The binder covered a mostly helical surface on an ArsR family transcriptional regulator from Ferroglobus. A row of leucines along the target's last helix gave this surface a nonpolar centre, with lysines and other polar residues around its rim.

Target sequence: MLALEKCEPLKIVSRKGVYEILQAMKYEGKKFSELMFITKLNPGILDRHLKALMKSKLVEKDGGIYRLTEKGKKAVELLEQLVKALN

Starting minibinder, 81 residues: MSSKKKKKILFLLLKLYKILADEEEEEQIEKIEKLVEKAEKKEDFEKTAKILLKALKEKGVSEEILEEVEKEFKKMEEEEQ

Predicted starting complex, target first:
Amino acid sequence: MLALEKCEPLKIVSRKGVYEILQAMKYEGKKFSELMFITKLNPGILDRHLKALMKSKLVEKDGGIYRLTEKGKKAVELLEQLVKALN
Amino acid sequence: MSSKKKKKILFLLLKLYKILADEEEEEQIEKIEKLVEKAEKKEDFEKTAKILLKALKEKGVSEEILEEVEKEFKKMEEEEQ
Repeated sequence: MLALEKCEPLKIVSRKGVYEILQAMKYEGKKFSELMFITKLNPGILDRHLKALMKSKLVEKDGGIYRLTEKGKKAVELLEQLVKALN
Repeated sequence: MSSKKKKKILFLLLKLYKILADEEEEEQIEKIEKLVEKAEKKEDFEKTAKILLKALKEKGVSEEILEEVEKEFKKMEEEEQ
């Protein structure tokens, strides 16, 4: 199978690092380069994650700045509460 | 882990699913809500958690977080024997 023809959005979003991407934008929008630095993801992987997050309406892009939507902000808050509850 | 902590985790997973779910998934939300409310035994918590974790995985929640939740439920099961 040509892997790119059946790339599932769920696999892309569920890859390691998506939580870190969302957290990096918790308080303010970030440029792609800032997200690369914070997350340490290579550009191809980061780009795929951001596209999947925008498709899911958790992230939006405006003028080169990636931001959490209101839906994304709620998701980050709940994810943080979940992580805290596991400790 | 106490039953209160297990129920808190289930409630957080449910809240997250409600945020991510489409309008077409309202019936599934209602079914899961009933399972969370009725969960009192160890088996109830585990069954409900698996249903929620599968649903959240389909919505793109990080597998790292989902694996940690599942691991904690299994760890508690082994320790309570």

All structures and effects on binding described here were computed predictions, plausible but never measured. At the start, Leu12, Lys15, Leu16 and Ile19 of the binder's first helix lay along the target from Lys71 to Leu82. From its fourth helix, Ile65 met target Tyr19 and Leu79, while Val69 and Glu72 reached target Leu86. Each candidate was made from the best design so far, called the parent sequence, and compared with it.

Aspartate in place of Glu64, in the fourth helix, was computed to be positive for binding. The glutamate had only grazed target Lys16, whereas the shorter aspartate lay against target Arg15, a partner of opposite charge. The binder also shifted, and the backbone of its Leu20 formed a hydrogen bond to target Ser56, so the benefit may not have been purely local. The replacement was kept.

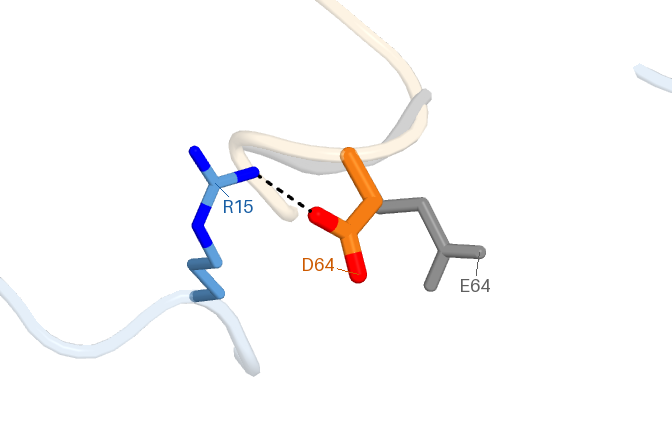
Aspartate (orange) in place of Glu64 (gray) beside target Arg15 (blue), with the old binder laid onto the new pose. In every panel, a dashed line is a polar contact in that particular model; the text goes by what most predictions agree on, which may be fewer bonds.

With arginine in place of Lys57, predicted binding came out about equal to that of the parent sequence. Neither side chain at this third-helix position kept a lasting contact with the target, and the lysine stayed.

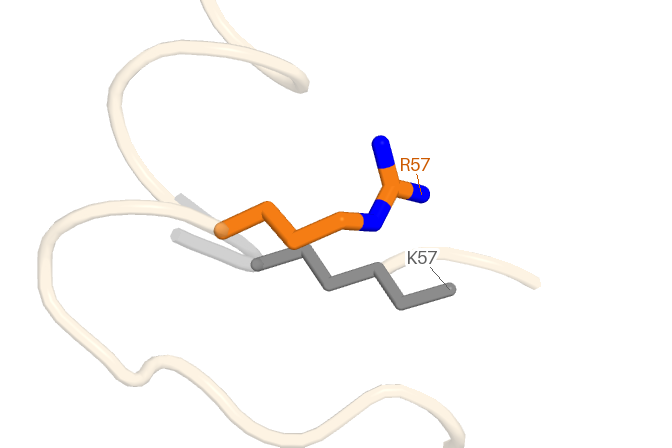
Arginine in place of Lys57, with no target residue near enough to draw.

The candidate with tyrosine in place of Asp22 was expected to bind far more strongly than the parent sequence. The aspartate in this loop had scarcely reached target Ser56, but the aromatic ring rested on target Ala52, Lys55 and Ser56, and binder Glu24 gained a salt bridge to that lysine. The broader contact probably outweighed the loss of the backbone hydrogen bond from binder Leu20. Tyr22 was carried forward.

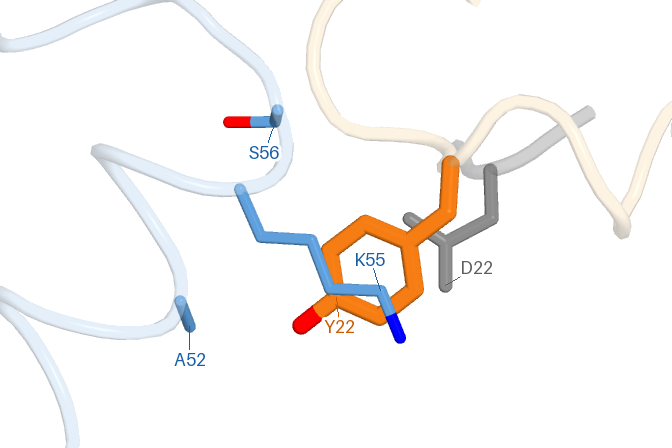
Tyrosine in place of Asp22, with target Ala52, Lys55 and Ser56.

In modelled binding, the candidate with arginine in place of Leu16 and valine in place of Glu67 was severely impaired. Leu16 had lain against target Leu79, and Glu67 had formed a salt bridge with target Arg15. No reliable pose emerged, and the pair was discarded. Putting a charge among leucines and removing an ion pair could each have been costly.

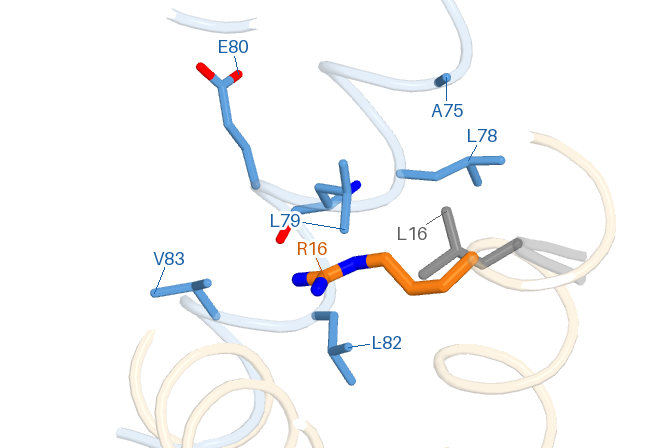
Arginine in place of Leu16, laid onto the earlier pose, with target residues including Leu78, Leu79 and Leu82.

Valine in place of Ala21, together with histidine in place of Glu24, was computed to be strongly negative for binding. In this binder loop, position 21 exchanged a marginal contact with target Ser56 for one with target Lys71, and position 24 lost its salt bridge to target Lys55. This candidate could not separate the two effects, and neither replacement was kept.

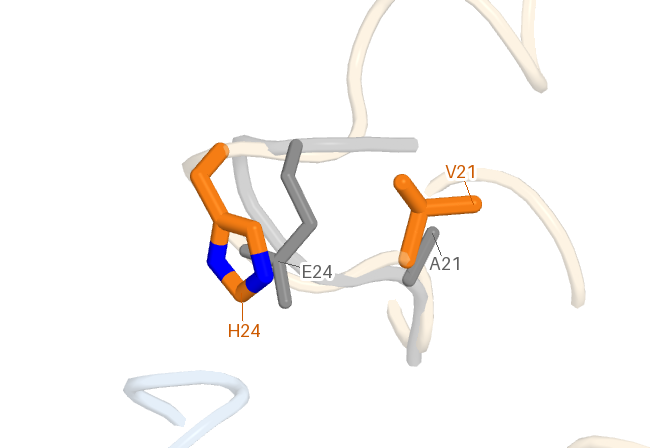
Histidine in place of Glu24 and valine in place of Ala21, with the old binder laid onto the new pose and no target residue near enough to draw.

With tyrosine in place of Lys15 and methionine in place of Leu16, predicted binding came out weaker. Both first-helix positions held their partners, target Leu78 and Leu79 respectively, and the methionine reached Leu78 as well. The contacts did not explain the decline, and the parent sequence stood.

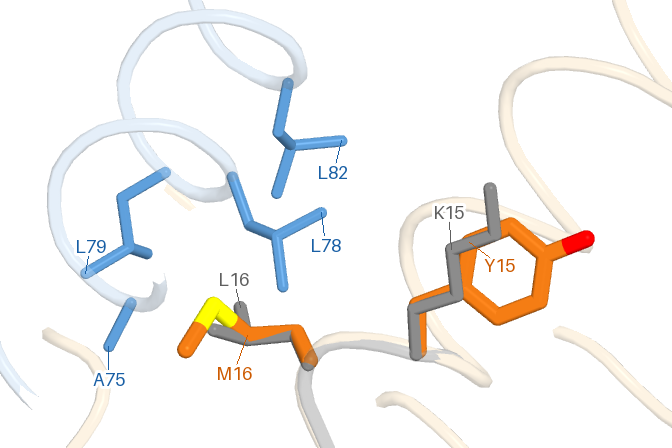
Methionine in place of Leu16 and tyrosine in place of Lys15, with target Ala75, Leu78, Leu79 and Leu82.

For methionine in place of Lys8 and tryptophan in place of Ile65, binding was expected to be far weaker. Met8, on the first helix, settled on target Ala85, which the lysine had only brushed. Trp65 kept target Tyr19 and added target Leu79, Leu82 and Val83. The large ring may have disturbed the fit between the helices, although its effect was not isolated. Both replacements were dropped.

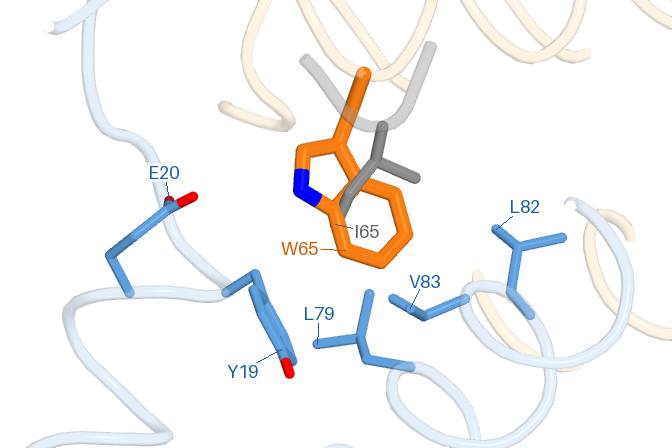
Tryptophan in place of Ile65, with target Tyr19, Glu20, Leu79, Leu82 and Val83.

Predicted binding was impaired with tryptophan in place of Leu20 and phenylalanine in place of Glu72. Trp20 retained target Leu58 and added Ala75, while Phe72 stayed on target Leu86. Nearby, however, binder Tyr22 left target Lys55 and Ser56, and binder Glu24 lost its salt bridge. Bulk at the end of the first helix may have displaced the following loop. The pair was not adopted.

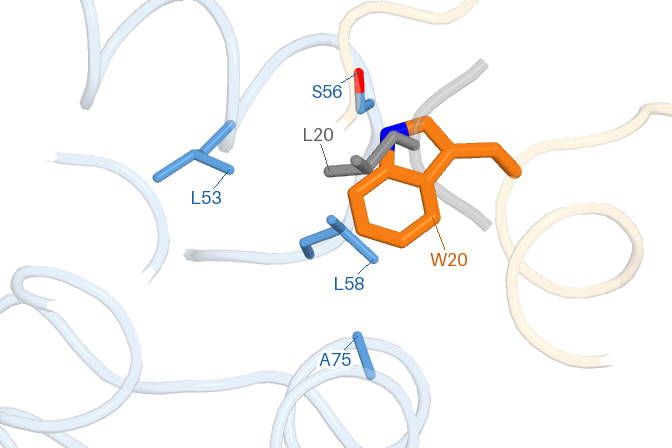
Tryptophan in place of Leu20, with target Leu53, Ser56, Leu58 and Ala75.

Methionine in place of Val69 was computed to be strongly negative for binding. Both side chains met target Leu82 and Leu86, so the contacts offered no clear cause. The space between the helices may have suited a short, branched residue better than a long, flexible one. Valine was retained.

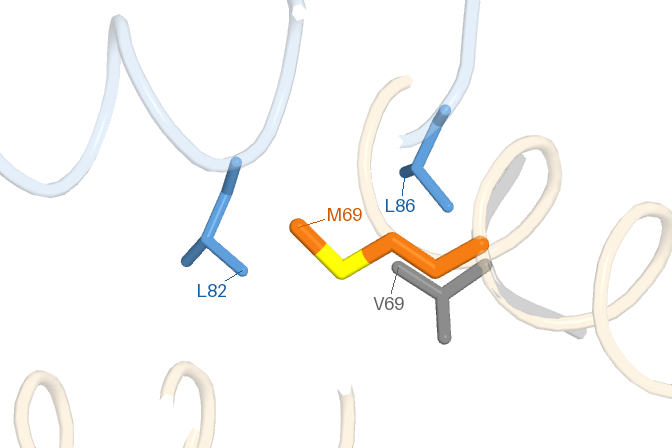
Methionine in place of Val69, with target Leu82 and Leu86.

With leucine in place of Asp64, modelled binding came out level with the parent sequence. The aspartate's salt bridge to target Arg15 gave way to packing against the same arginine, which binder Glu63 now touched too. This packing may have compensated for the lost charge. Asp64 remained.

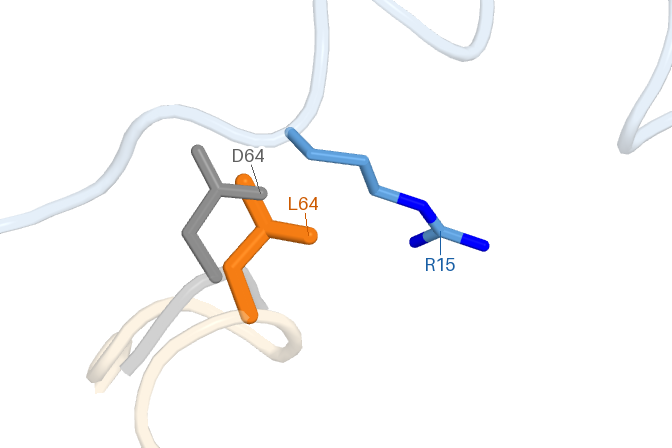
Leucine in place of Asp64, with target Arg15.

For valine in place of Ala21, this time alone, binding was expected to be far weaker. The valine found no stable partner, the binder shifted, and its Tyr22 came away from target Lys55 and Ser56. A residue that had hardly met the target thus mattered greatly, perhaps because a branched side chain altered the shape of the loop. Alanine stayed.

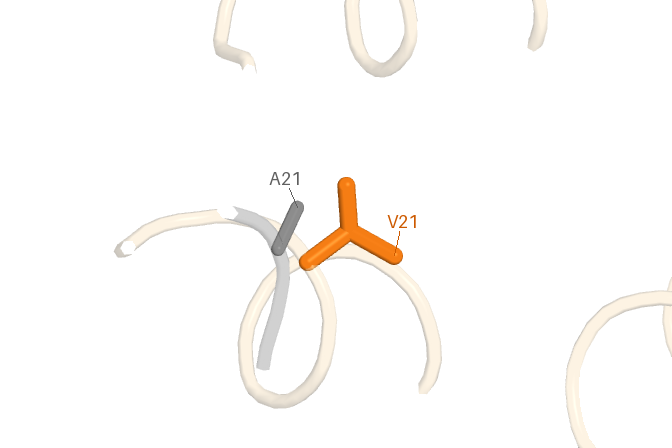
Valine in place of Ala21, with the old binder laid onto the new pose and no target residue within drawing range.

Predicted binding was improved with alanine in place of Lys47 and leucine in place of Val61. Position 47, in the third helix, had no lasting target contact before or after. In the loop, Leu61 brushed target Leu79 as well as Val18, which the valine had already grazed. Binder Leu16 also gained target Leu78 and Leu82, and binder Glu63 gained target Arg15, suggesting a closer overall fit. Both replacements entered the parent sequence, their separate contributions unknown.

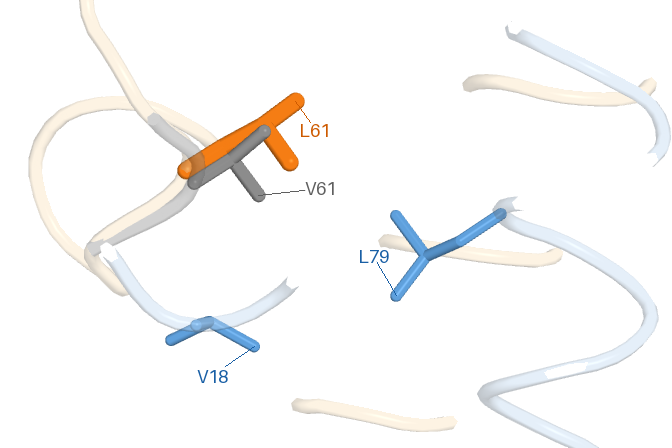
Leucine in place of Val61, with target Val18 and Leu79.

Aspartate in place of Tyr22, with methionine in place of Glu68, was computed to be negative for binding. The aspartate formed a salt bridge with target Lys55 but lost target Ser56, while Met68, in the fourth helix, rested on target Leu86. Given the earlier result at position 22, removal of the ring was the likelier cause. The candidate was set aside.

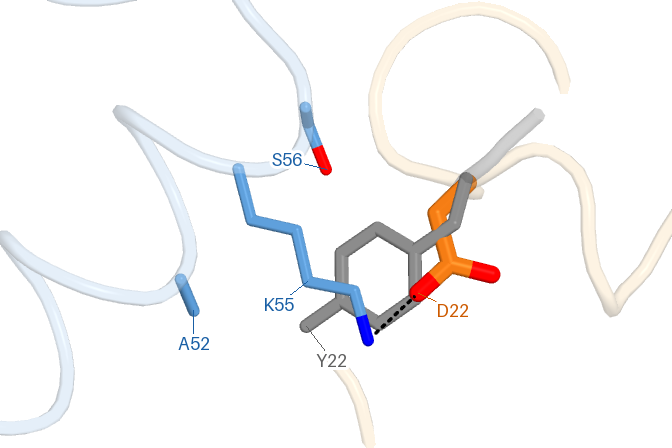
Aspartate in place of Tyr22, with target Ala52, Lys55 and Ser56.

With isoleucine in place of Ser62, predicted binding came out weaker. This loop position moved from target Lys16 to target Leu79. Meanwhile binder Leu13 and Leu16 lost target Leu82, and binder Tyr22 lost target Ser56. The new nonpolar contact seemed to come at the expense of established ones, and serine was kept.

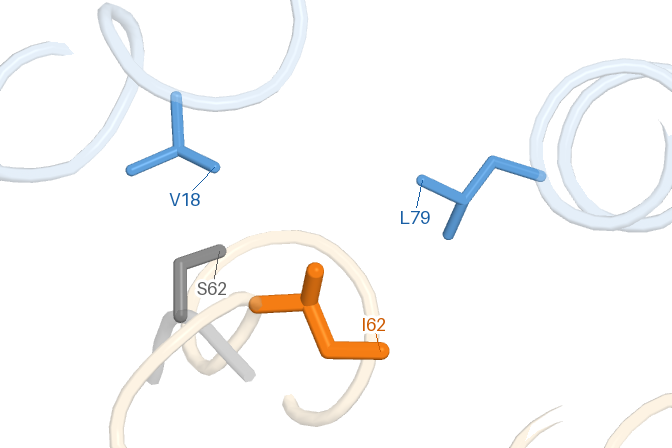
Isoleucine in place of Ser62 near target Val18 and Leu79, with the old binder laid onto the new pose.

For arginine in place of Lys5 and serine in place of Gly60, binding was expected to be far weaker. Arg5, early in the first helix, gained hydrogen bonds to the backbone of target Ala85 and Leu86. Ser60, however, lost the backbone-to-backbone hydrogen bond that glycine had made with target Val18. Glycine permits close approaches and unusual backbone angles, which this loop may have needed. Neither replacement was tested alone or retained.

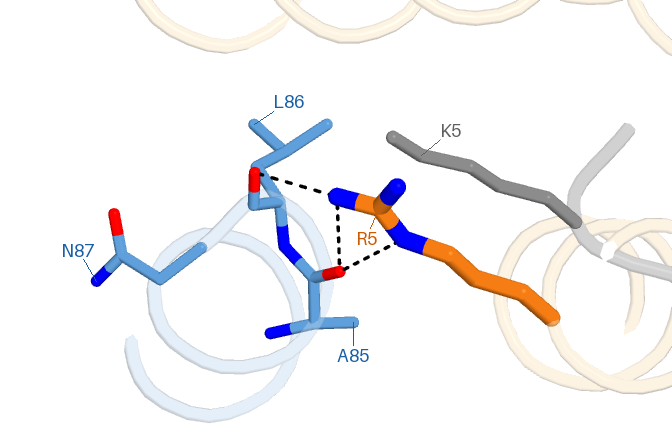
Arginine in place of Lys5, with target Ala85, Leu86 and Asn87.

In modelled binding, the candidate with methionine in place of both Leu20 and Glu68 was improved. Position 20 moved from target Leu58 to target Val18, and Met68 lay against target Leu86, which the glutamate had only skimmed. Flexible nonpolar chains plausibly suited both patches, though neither could be credited alone. Both were carried forward.

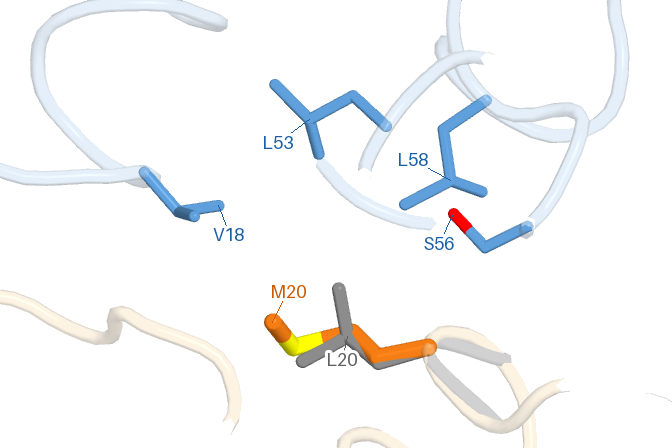
Methionine in place of Leu20, with target Val18, Leu53, Ser56 and Leu58.

Tyrosine in place of Ile19 was computed to be neutral for binding. It preserved the contacts with target Lys71, Lys74, Ala75 and Leu78, and added target Leu58 and a backbone hydrogen bond to Lys71. Binder Leu16 lost target Leu82, which may have offset these gains. Isoleucine stayed.

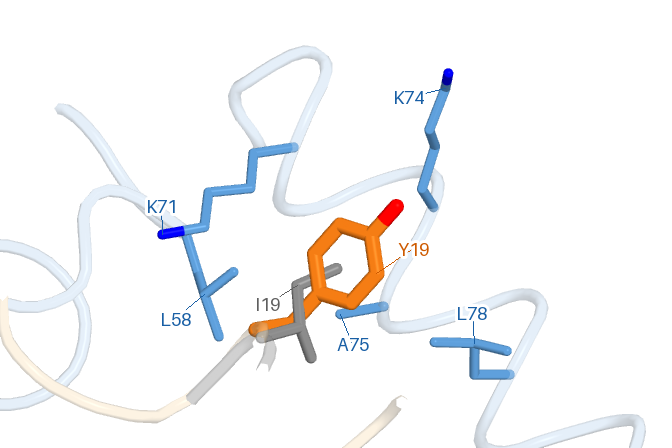
Tyrosine in place of Ile19, with target Leu58, Lys71, Lys74, Ala75 and Leu78.

With leucine in place of Val69, predicted binding came out weaker. The partners were still target Leu82 and Leu86, as they had been for methionine. That both larger residues fared worse suggested limited room, and valine was again retained.

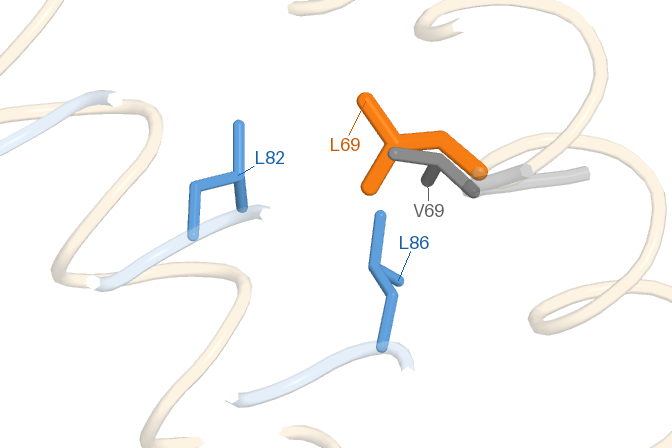
Leucine in place of Val69, with target Leu82 and Leu86.

The best design overall carried Met20, Tyr22, Ala47, Leu61, Asp64 and Met68. Its interface was modelled with confidence, and its predicted binding was far better than that of the starting design.

Final sequence: MSSKKKKKILFLLLKLYKIMAYEEEEEQIEKIEKLVEKAEKKEDFEATAKILLKALKEKGLSEDILEMVEKEFKKMEEEEQ

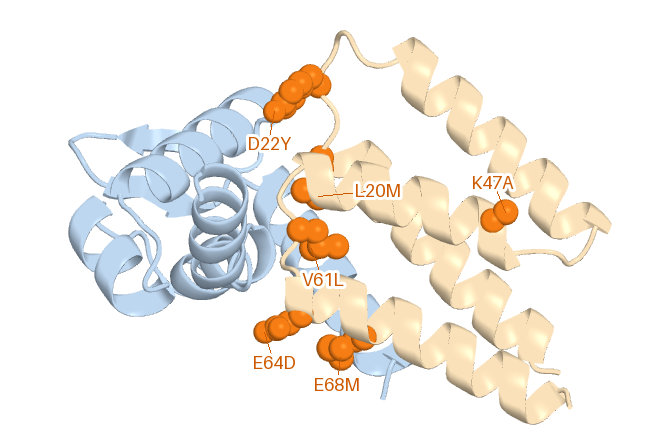
The final complex, with the target pale blue, the binder pale orange and the side chains that differ from the start as orange spheres.

The predictions favored a binder that covered target Leu78, Leu79, Leu82 and Leu86 with moderately sized nonpolar side chains: Ile9, Leu12, Leu13, Leu16 and Ile19 on the first helix, and Met68 and a compact Val69 on the fourth. At one rim they favored an aromatic Tyr22 against target Lys55 and Ser56, accompanied by a small Ala21 and an acidic Glu24. At the other, binder Met20 and the Gly60 backbone met target Val18, a small polar Ser62 lay by target Lys16, and binder Asp64 and Glu67 paired with target Arg15, although leucine served about as well at position 64. They disfavored larger residues at binder position 69, valine at 21 and isoleucine at 62. Less certainly, because the replacements came in pairs, they disfavored charge at 16, tryptophan at 20 or 65, and the loss of Gly60.